Substitutions in a nanobody against a Pseudomonas reductase domain

Target, a reductase C-terminal domain-containing protein from Pseudomonas: MPGFWSDQYDWSVQTVGVTTQPPPSASRALACGGRLLFYLDAQQRLQGACGLALGNSVAKDIKLCERLIVARTPLSVTMLNDPECSLKQLLRL

Starting nanobody, numbered sequentially along the chain: EVQLVESGGGLVQAGESLRLSCAASGSISSFLAMGWYRQPPGKQREGVAAIFSNGDALYAESVKGRFAISKANAKNTVYLQMNSLRPEDTAVYYCKVFTFDDGYWGQGTQVTVSS

In silico complex, binder last:
Amino acid sequence: MPGFWSDQYDWSVQTVGVTTQPPPSASRALACGGRLLFYLDAQQRLQGACGLALGNSVAKDIKLCERLIVARTPLSVTMLNDPECSLKQLLRL
Amino acid sequence: EVQLVESGGGLVQAGESLRLSCAASGSISSFLAMGWYRQPPGKQREGVAAIFSNGDALYAESVKGRFAISKANAKNTVYLQMNSLRPEDTAVYYCKVFTFDDGYWGQGTQVTVSS
């Protein structure tokens, strides 16, 4: 059988933006079994994000977080904490 | 340099509990999470549980409800409480600190669960 083992059994950390201070203000569970932490500035804009998940499964979410950082839109902690609130929808305003 | 020291492994009977500890020492400029991997005999190393800096945790599906990860921030120490142990939990358990780079690994502690 081809491809018996892969990095998909190993957890990886991916980050974007500023994740050193302050502590994350919001987080959500991911369907893949990982988590995504959101770091907000004083104006409630996303300044950074950190994900830990199997293999590369968090990469899409981290890319969306990068776009949210660039957009500088104030974000609701309640919406960020809600895994049913798509990050892609947050980009659409 | 970061050093990780695991403790608490050993031999137990199925159904019993063990608590693993991992203390991190050295210069940790920042870490994102600490956690545990395990390598069962003849199998690949797999993630078991991890705890983020804010206290949020994640678990491998095979250990949910039986294992609990926690931390003591003042000591840079993470704990893995392993309840209702089964022979398939037999493995070398490794502590890991997740950083921006690849992170740091402990030397491993053996856990053996007899039937």
């Amino acid at each position: 059988m081809p491809g018996f083992w892969s990095d998909q059994y190993d957890w990886s950390v991916q980050t974007v933006g500023v994740t050193t201070q302050p502590p994350p203000s919001a987080s959500r569970a991911l369907a893949c079994g990982g988590r995504l932490l959101f770091y907000l500035d004083a104006q409630q804009r996303l300044q950074g994000a950190c994900g830990l998940a199997l293999g590369n499964s968090v990469a899409k979410d981290i890319k969306l977080c990068e776009r949210l950082i660039v957009a500088r839109t104030p974000l609701s902690v309640t919406m960020l904490n809600d895994p049913e609130c798509s990050l892609k929808q947050l980009l659409r305003l | 340099e970061v050093q990780l020291v695991e403790s608490g492994g050993g031999l137990v009977q199925a159904g019993e509990s063990l608590r693993l500890s991992c203390a991190a020492s050295g210069s940790i400029s920042s870490f994102l999470a600490m956690g545990w991997y395990r390598q069962p005999p003849g199998k690949q190393r797999e993630g078991v549980a991890a705890i983020f800096s804010n206290g949020d945790a994640l678990y491998a599906e095979s250990v949910k409800g039986r294992f609990a990860i926690s931390k003591a921030n003042a000591k840079n120490t993470v704990y893995l409480q392993m309840n209702s142990l089964r022979p398939e939990d037999t493995a070398v358990y490794y502590c890991k600190v997740f950083t921006f780079d690849d992170g740091y690994w402990g030397q491993g502690t053996q856990v053996t669960v007899s039937s």

All structures and outcomes here are computed, with each verdict resting on a prediction and none on an experiment.

Trial 1. Changing tyrosine 59 to proline in CDR2 and phenylalanine 100 to tyrosine in CDR3 left predicted binding essentially unchanged. Tyr100 rested against the target's Thr15 as phenylalanine had, while Pro59 gave up only a faint contact with target Trp11. The binder's Glu46 and Gly47 picked up contacts with target Tyr9, to no net benefit. The starting sequence remained the working design.

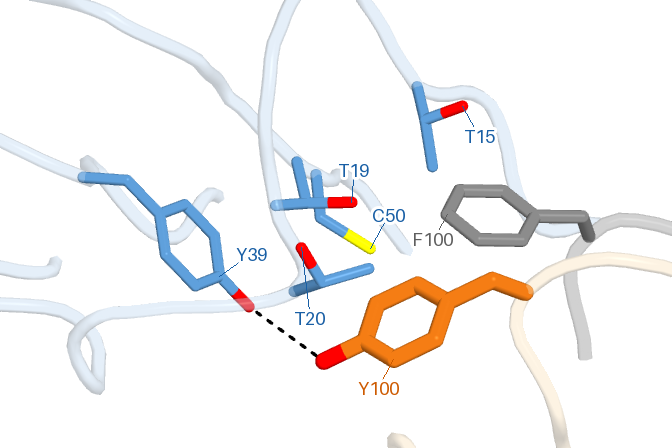
Phenylalanine 100 to tyrosine near target Thr15, Thr19 and Thr20, with the old side chain gray, the new one orange and target residues blue. In every panel, a dashed line is a polar contact in that particular model; the text counts only contacts that most of the models share.

Trial 2. With phenylalanine 100 to leucine and aspartate 102 to glycine, both in CDR3, the nanobody ranked better. Leu100 kept the contact with target Thr15, so an aromatic ring appeared unnecessary there. Position 102 had no lasting contact before or after. The contacts did not explain the gain, and neither substitution could be credited alone. Both entered the working design.

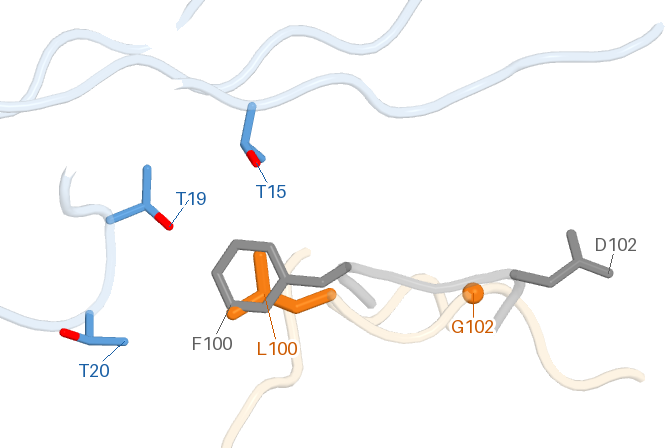
Phenylalanine 100 to leucine and aspartate 102 to glycine, with target Thr15, Thr19 and Thr20.

Trial 3. Replacing lysine 96 with serine in CDR3 reduced predicted binding. Lysine had only grazed the target's Asp10 and Trp11, and serine made no stable contact. The binder's Tyr37 also lost its hydrogen bond to Asp10 and its packing with Trp11, while contacts around target Trp5 shifted. The long, positive side chain may have helped organize this patch beside the acidic Asp10. Lys96 stayed.

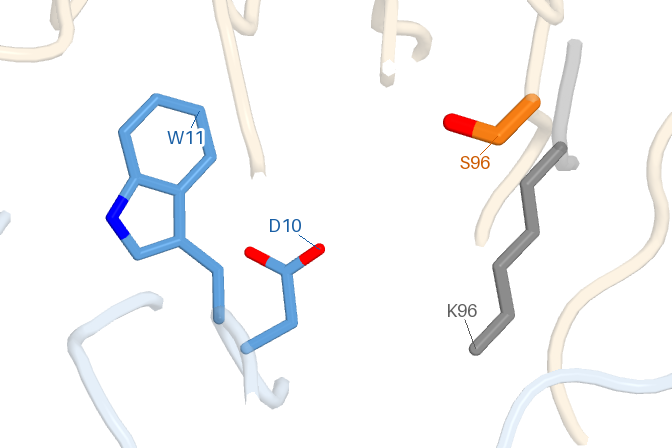
Lysine 96 to serine, with target Asp10 and Trp11.

Trial 4. The substitution of phenylalanine 52 to tyrosine in CDR2 ranked far worse. Phenylalanine had lain against the target's Arg35, Leu37 and Leu52, but the variant could not be placed reliably on the target. The added hydroxyl probably brought unwelcome bulk and polarity into a largely hydrophobic site. It was discarded.

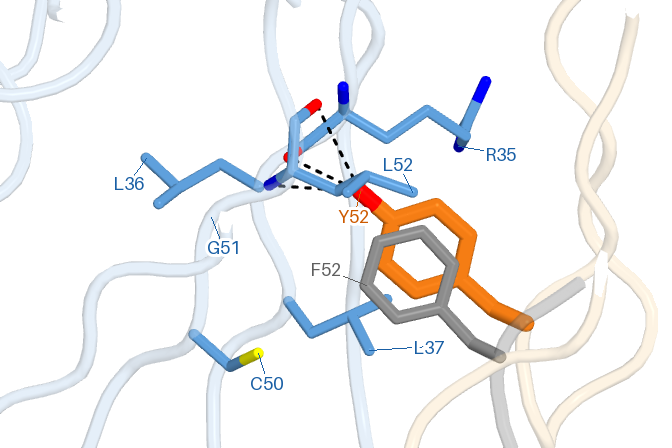
Phenylalanine 52 to tyrosine, with target Arg35, Leu37, Cys50 and Leu52.

Trial 5. Changing aspartate 56 to glutamine in CDR2 put the design far behind in the prediction. Aspartate had formed a salt bridge with target Arg35 and a hydrogen bond with target Ser27. With glutamine, no dependable binding arrangement emerged. A longer, neutral amide cannot supply the same charge pairing, which likely accounted for the loss. Asp56 was retained.

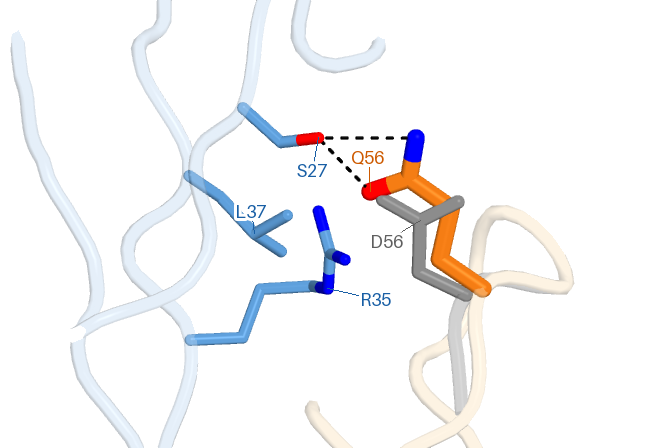
Aspartate 56 to glutamine, with target Ser27, Arg35 and Leu37.

Trial 6. Together, phenylalanine 98 to tyrosine and threonine 99 to serine in CDR3 ranked about level with the working design. Phe98 had contacted the target's Trp11, Val13 and Leu52, and tyrosine kept the last two. Ser99 lost threonine's marginal contact with Val13, and the binder's Gln44 left target Trp5. The pair seemed tolerated but was not carried forward.

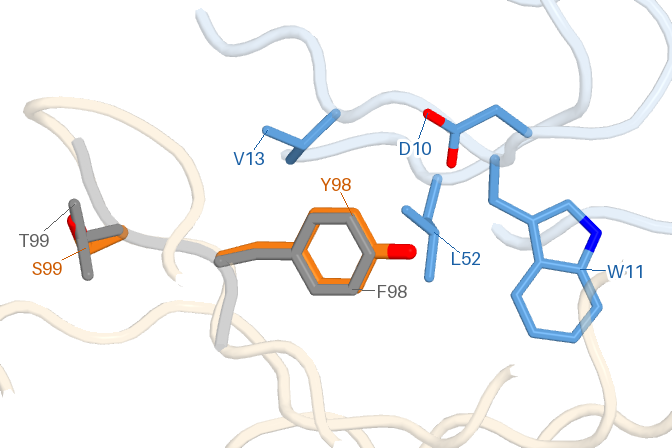
Phenylalanine 98 to tyrosine and threonine 99 to serine, with target Trp11, Val13 and Leu52.

Trial 7. Predicted binding fell sharply when phenylalanine 98 was changed to isoleucine. The ring's contacts with target Trp11, Val13 and Leu52 gave way to an uncertain placement of the nanobody. Isoleucine is also hydrophobic, so the shape and reach of the flat ring probably mattered. Phe98 remained.

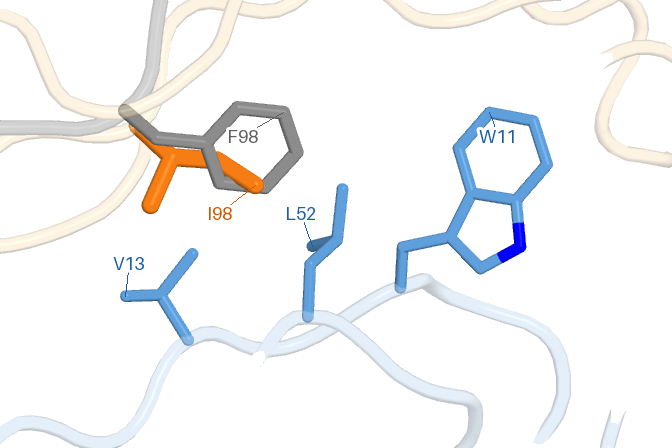
Phenylalanine 98 to isoleucine, with target Trp11, Val13 and Leu52.

Trial 8. Changing leucine 100 to lysine improved predicted binding. Leucine had sat against target Thr15, whereas lysine only brushed Thr15, Gly17 and Thr19. Such light contacts did not explain the gain, though a polar side chain may have suited this threonine-rich edge better. Lys100 joined the working design.

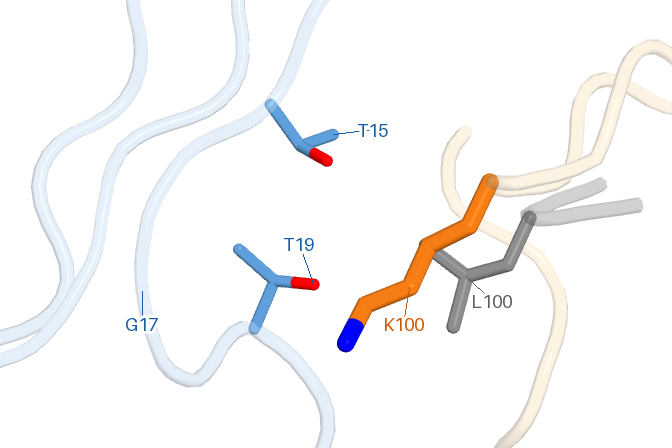
Leucine 100 to lysine, with target Thr15, Gly17 and Thr19.

Trial 9. The substitution of asparagine 54 to methionine in CDR2 ranked worse. Asparagine had touched target Pro24, and methionine reached Pro23 as well. Other contacts appeared, including a salt bridge from the binder's Lys96 to target Asp10, while binder Leu32 lost target Cys50. These changes offered no clear cause, and showed that added contacts need not help. Asn54 was kept.

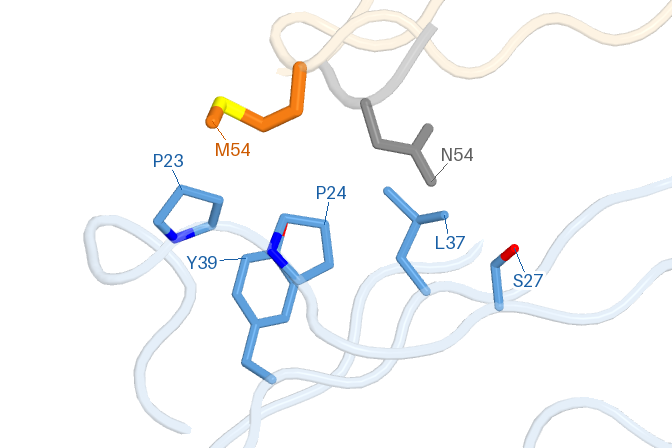
Asparagine 54 to methionine, with target Pro23 and Pro24.

Trial 10. With alanine 33 changed to tryptophan in CDR1, the nanobody came out far behind in the prediction. Alanine had been just within reach of the target's Leu52, and the variant had no well-defined position on the target. There was probably no room for so large a side chain. The working design kept Ala33.

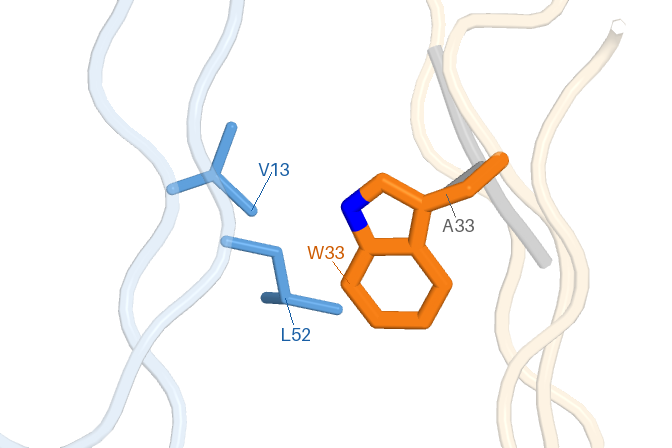
Alanine 33 to tryptophan, with target Val13 and Leu52.

Trial 11. Changing phenylalanine 52 to leucine gave a design that ranked better. The new leucine held on to the target's Leu37 and Leu52 but not Arg35. Elsewhere, binder Leu32 moved from target Cys50 to Thr15, binder Arg45 left target Trp5, and binder Asp56 lost its hydrogen bond to target Ser27. Taken with the tyrosine result, this suggested that the site preferred a compact, nonpolar side chain. The substitution was adopted.

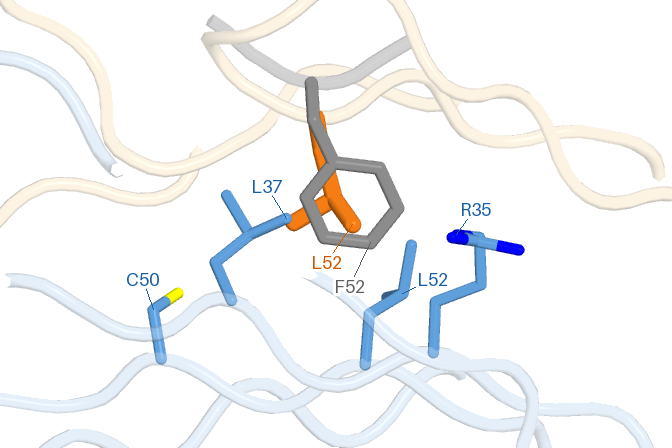
Phenylalanine 52 to leucine, with target Arg35, Leu37, Cys50 and Leu52.

Trial 12. Replacing alanine 50 with lysine in CDR2 greatly reduced predicted binding. Alanine had nestled against the target's Trp11 and Leu52, and with lysine the modelled complex became unreliable. A long, charged side chain would likely crowd this hydrophobic spot and be hard to bury. Ala50 stayed.

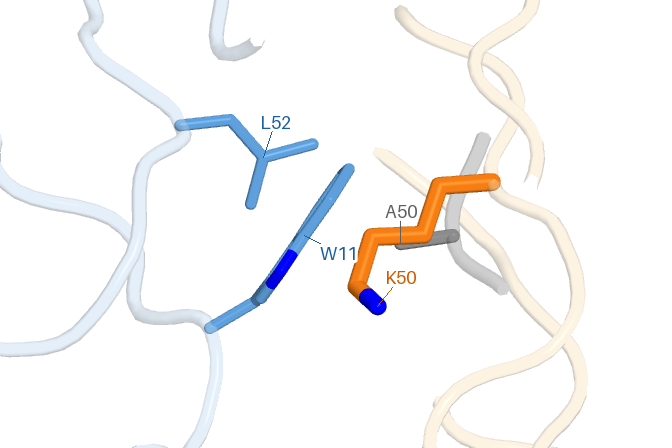
Alanine 50 to lysine, with target Trp11 and Leu52.

Trial 13. The substitution of phenylalanine 98 to leucine ranked far worse. In the working design the ring lay against target Trp11 and Val13, but leucine, like isoleucine, yielded no convincing complex. The exchange that had helped at binder position 52 did not transfer, perhaps because this site needed a broader surface. It was dropped.

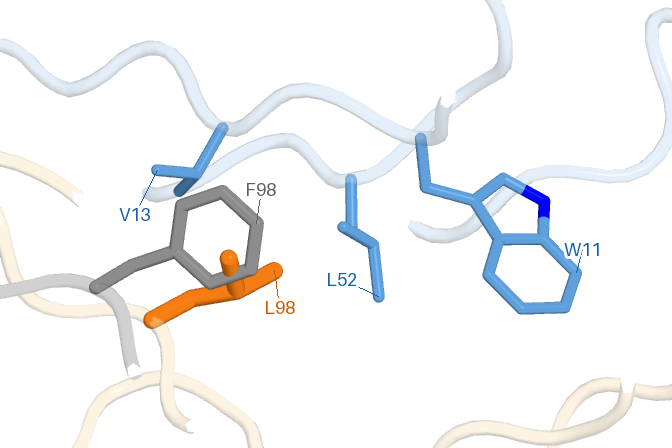
Phenylalanine 98 to leucine, with target Trp11, Val13 and Leu52.

Trial 14. Changing phenylalanine 98 to threonine also came out behind in the prediction. Threonine kept target Val13 but lost Trp11. The binder's Tyr37 lost its packing with Trp11 too, and binder Leu32 left target Thr15. This again pointed to the value of the ring, although the contacts did not reveal why threonine cost less than leucine or isoleucine. Phe98 was retained.

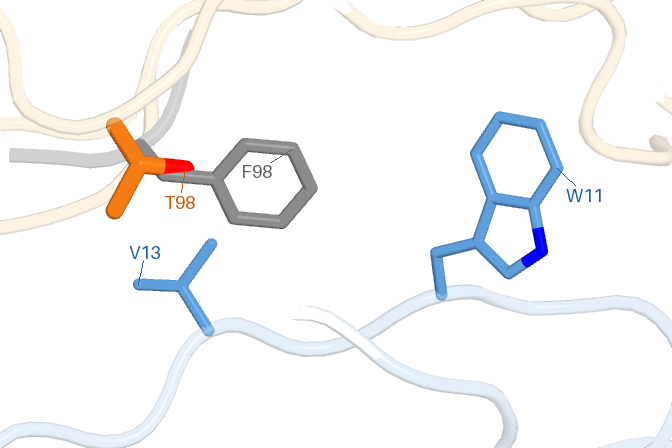
Phenylalanine 98 to threonine, with target Trp11 and Val13.

Trial 15. Predicted binding improved when lysine 100 was changed to asparagine. In the current working design lysine formed a hydrogen bond with target Thr19, and asparagine preserved it. Binder Leu32 regained target Cys50 and lost Val13. A positive charge thus seemed unnecessary, and the shorter amide may have made the bond with less loss of flexibility. Asn100 was carried forward.

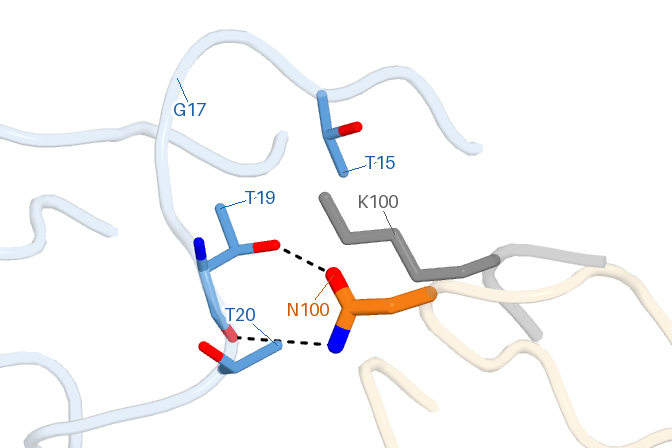
Lysine 100 to asparagine, with target Thr15, Gly17, Thr19 and Thr20.

Trial 16. Combining serine 29 to glycine in CDR1 with phenylalanine 98 to tyrosine ranked worse. Gly29 lost serine's slight contact with target Thr20. Tyr98 kept target Val13 but lost Trp11, and the backbone hydrogen bond from binder Trp36 to Trp11 disappeared. Since Tyr98 had been tolerated in trial 6, with another partner and background, the decline could not be assigned to either substitution. Neither was kept.

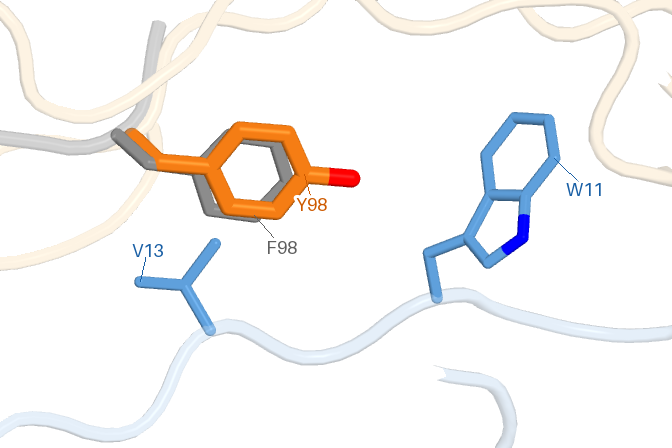
Phenylalanine 98 to tyrosine, with target Trp11 and Val13.

Trial 17. Changing tyrosine 59 to aspartate made no appreciable difference to predicted binding. Both side chains only skimmed target Trp11, and binder Leu32 added a contact with target Val13. As with the earlier proline, the result suggested that position 59 contributed little. The working design stayed as it was.

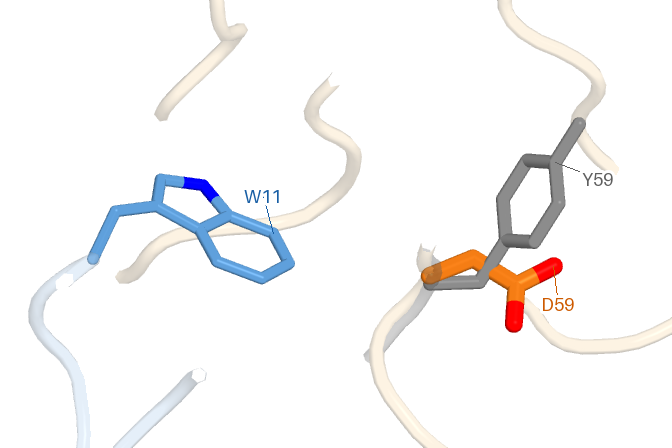
Tyrosine 59 to aspartate, with target Trp11.

The best design came from trial 15 and ranked far better than the start, with a confidently predicted interface. It differed by phenylalanine 52 to leucine, phenylalanine 100 to asparagine and aspartate 102 to glycine.

Final sequence: EVQLVESGGGLVQAGESLRLSCAASGSISSFLAMGWYRQPPGKQREGVAAILSNGDALYAESVKGRFAISKANAKNTVYLQMNSLRPEDTAVYYCKVFTNDGGYWGQGTQVTVSS

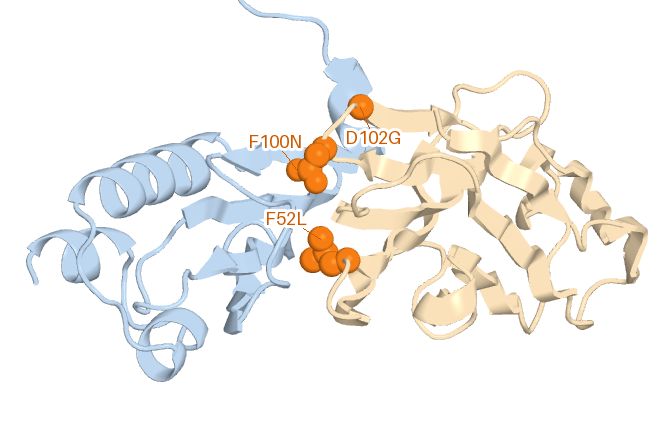
The whole final complex, with the target pale blue, the binder pale orange and side chains that differ from the start as orange spheres.

The predictions favored a binder that covered the target's hydrophobic Trp11, Val13, Leu37 and Leu52. That meant an aromatic ring at binder position 98, preferably phenylalanine, a compact nonpolar leucine at 52, and small alanines at 33 and 50. The binder's Leu32 and Leu58, which were never varied, extended this packing.

Around that core, the predictions favored Asp56, which paired with target Arg35 and again bonded to Ser27 in the final model, along with Lys96 near target Asp10 and a short polar side chain at 100 facing target Thr19. The binder's Trp36, Tyr37, Glu46 and Gly47 added framework contacts along target Tyr9 to Trp11, while position 59 appeared permissive. The changes to avoid, by these predictions, were tryptophan at 33, lysine at 50, tyrosine at 52, methionine at 54, loss of the charge at 56 or 96, and loss of the ring at 98.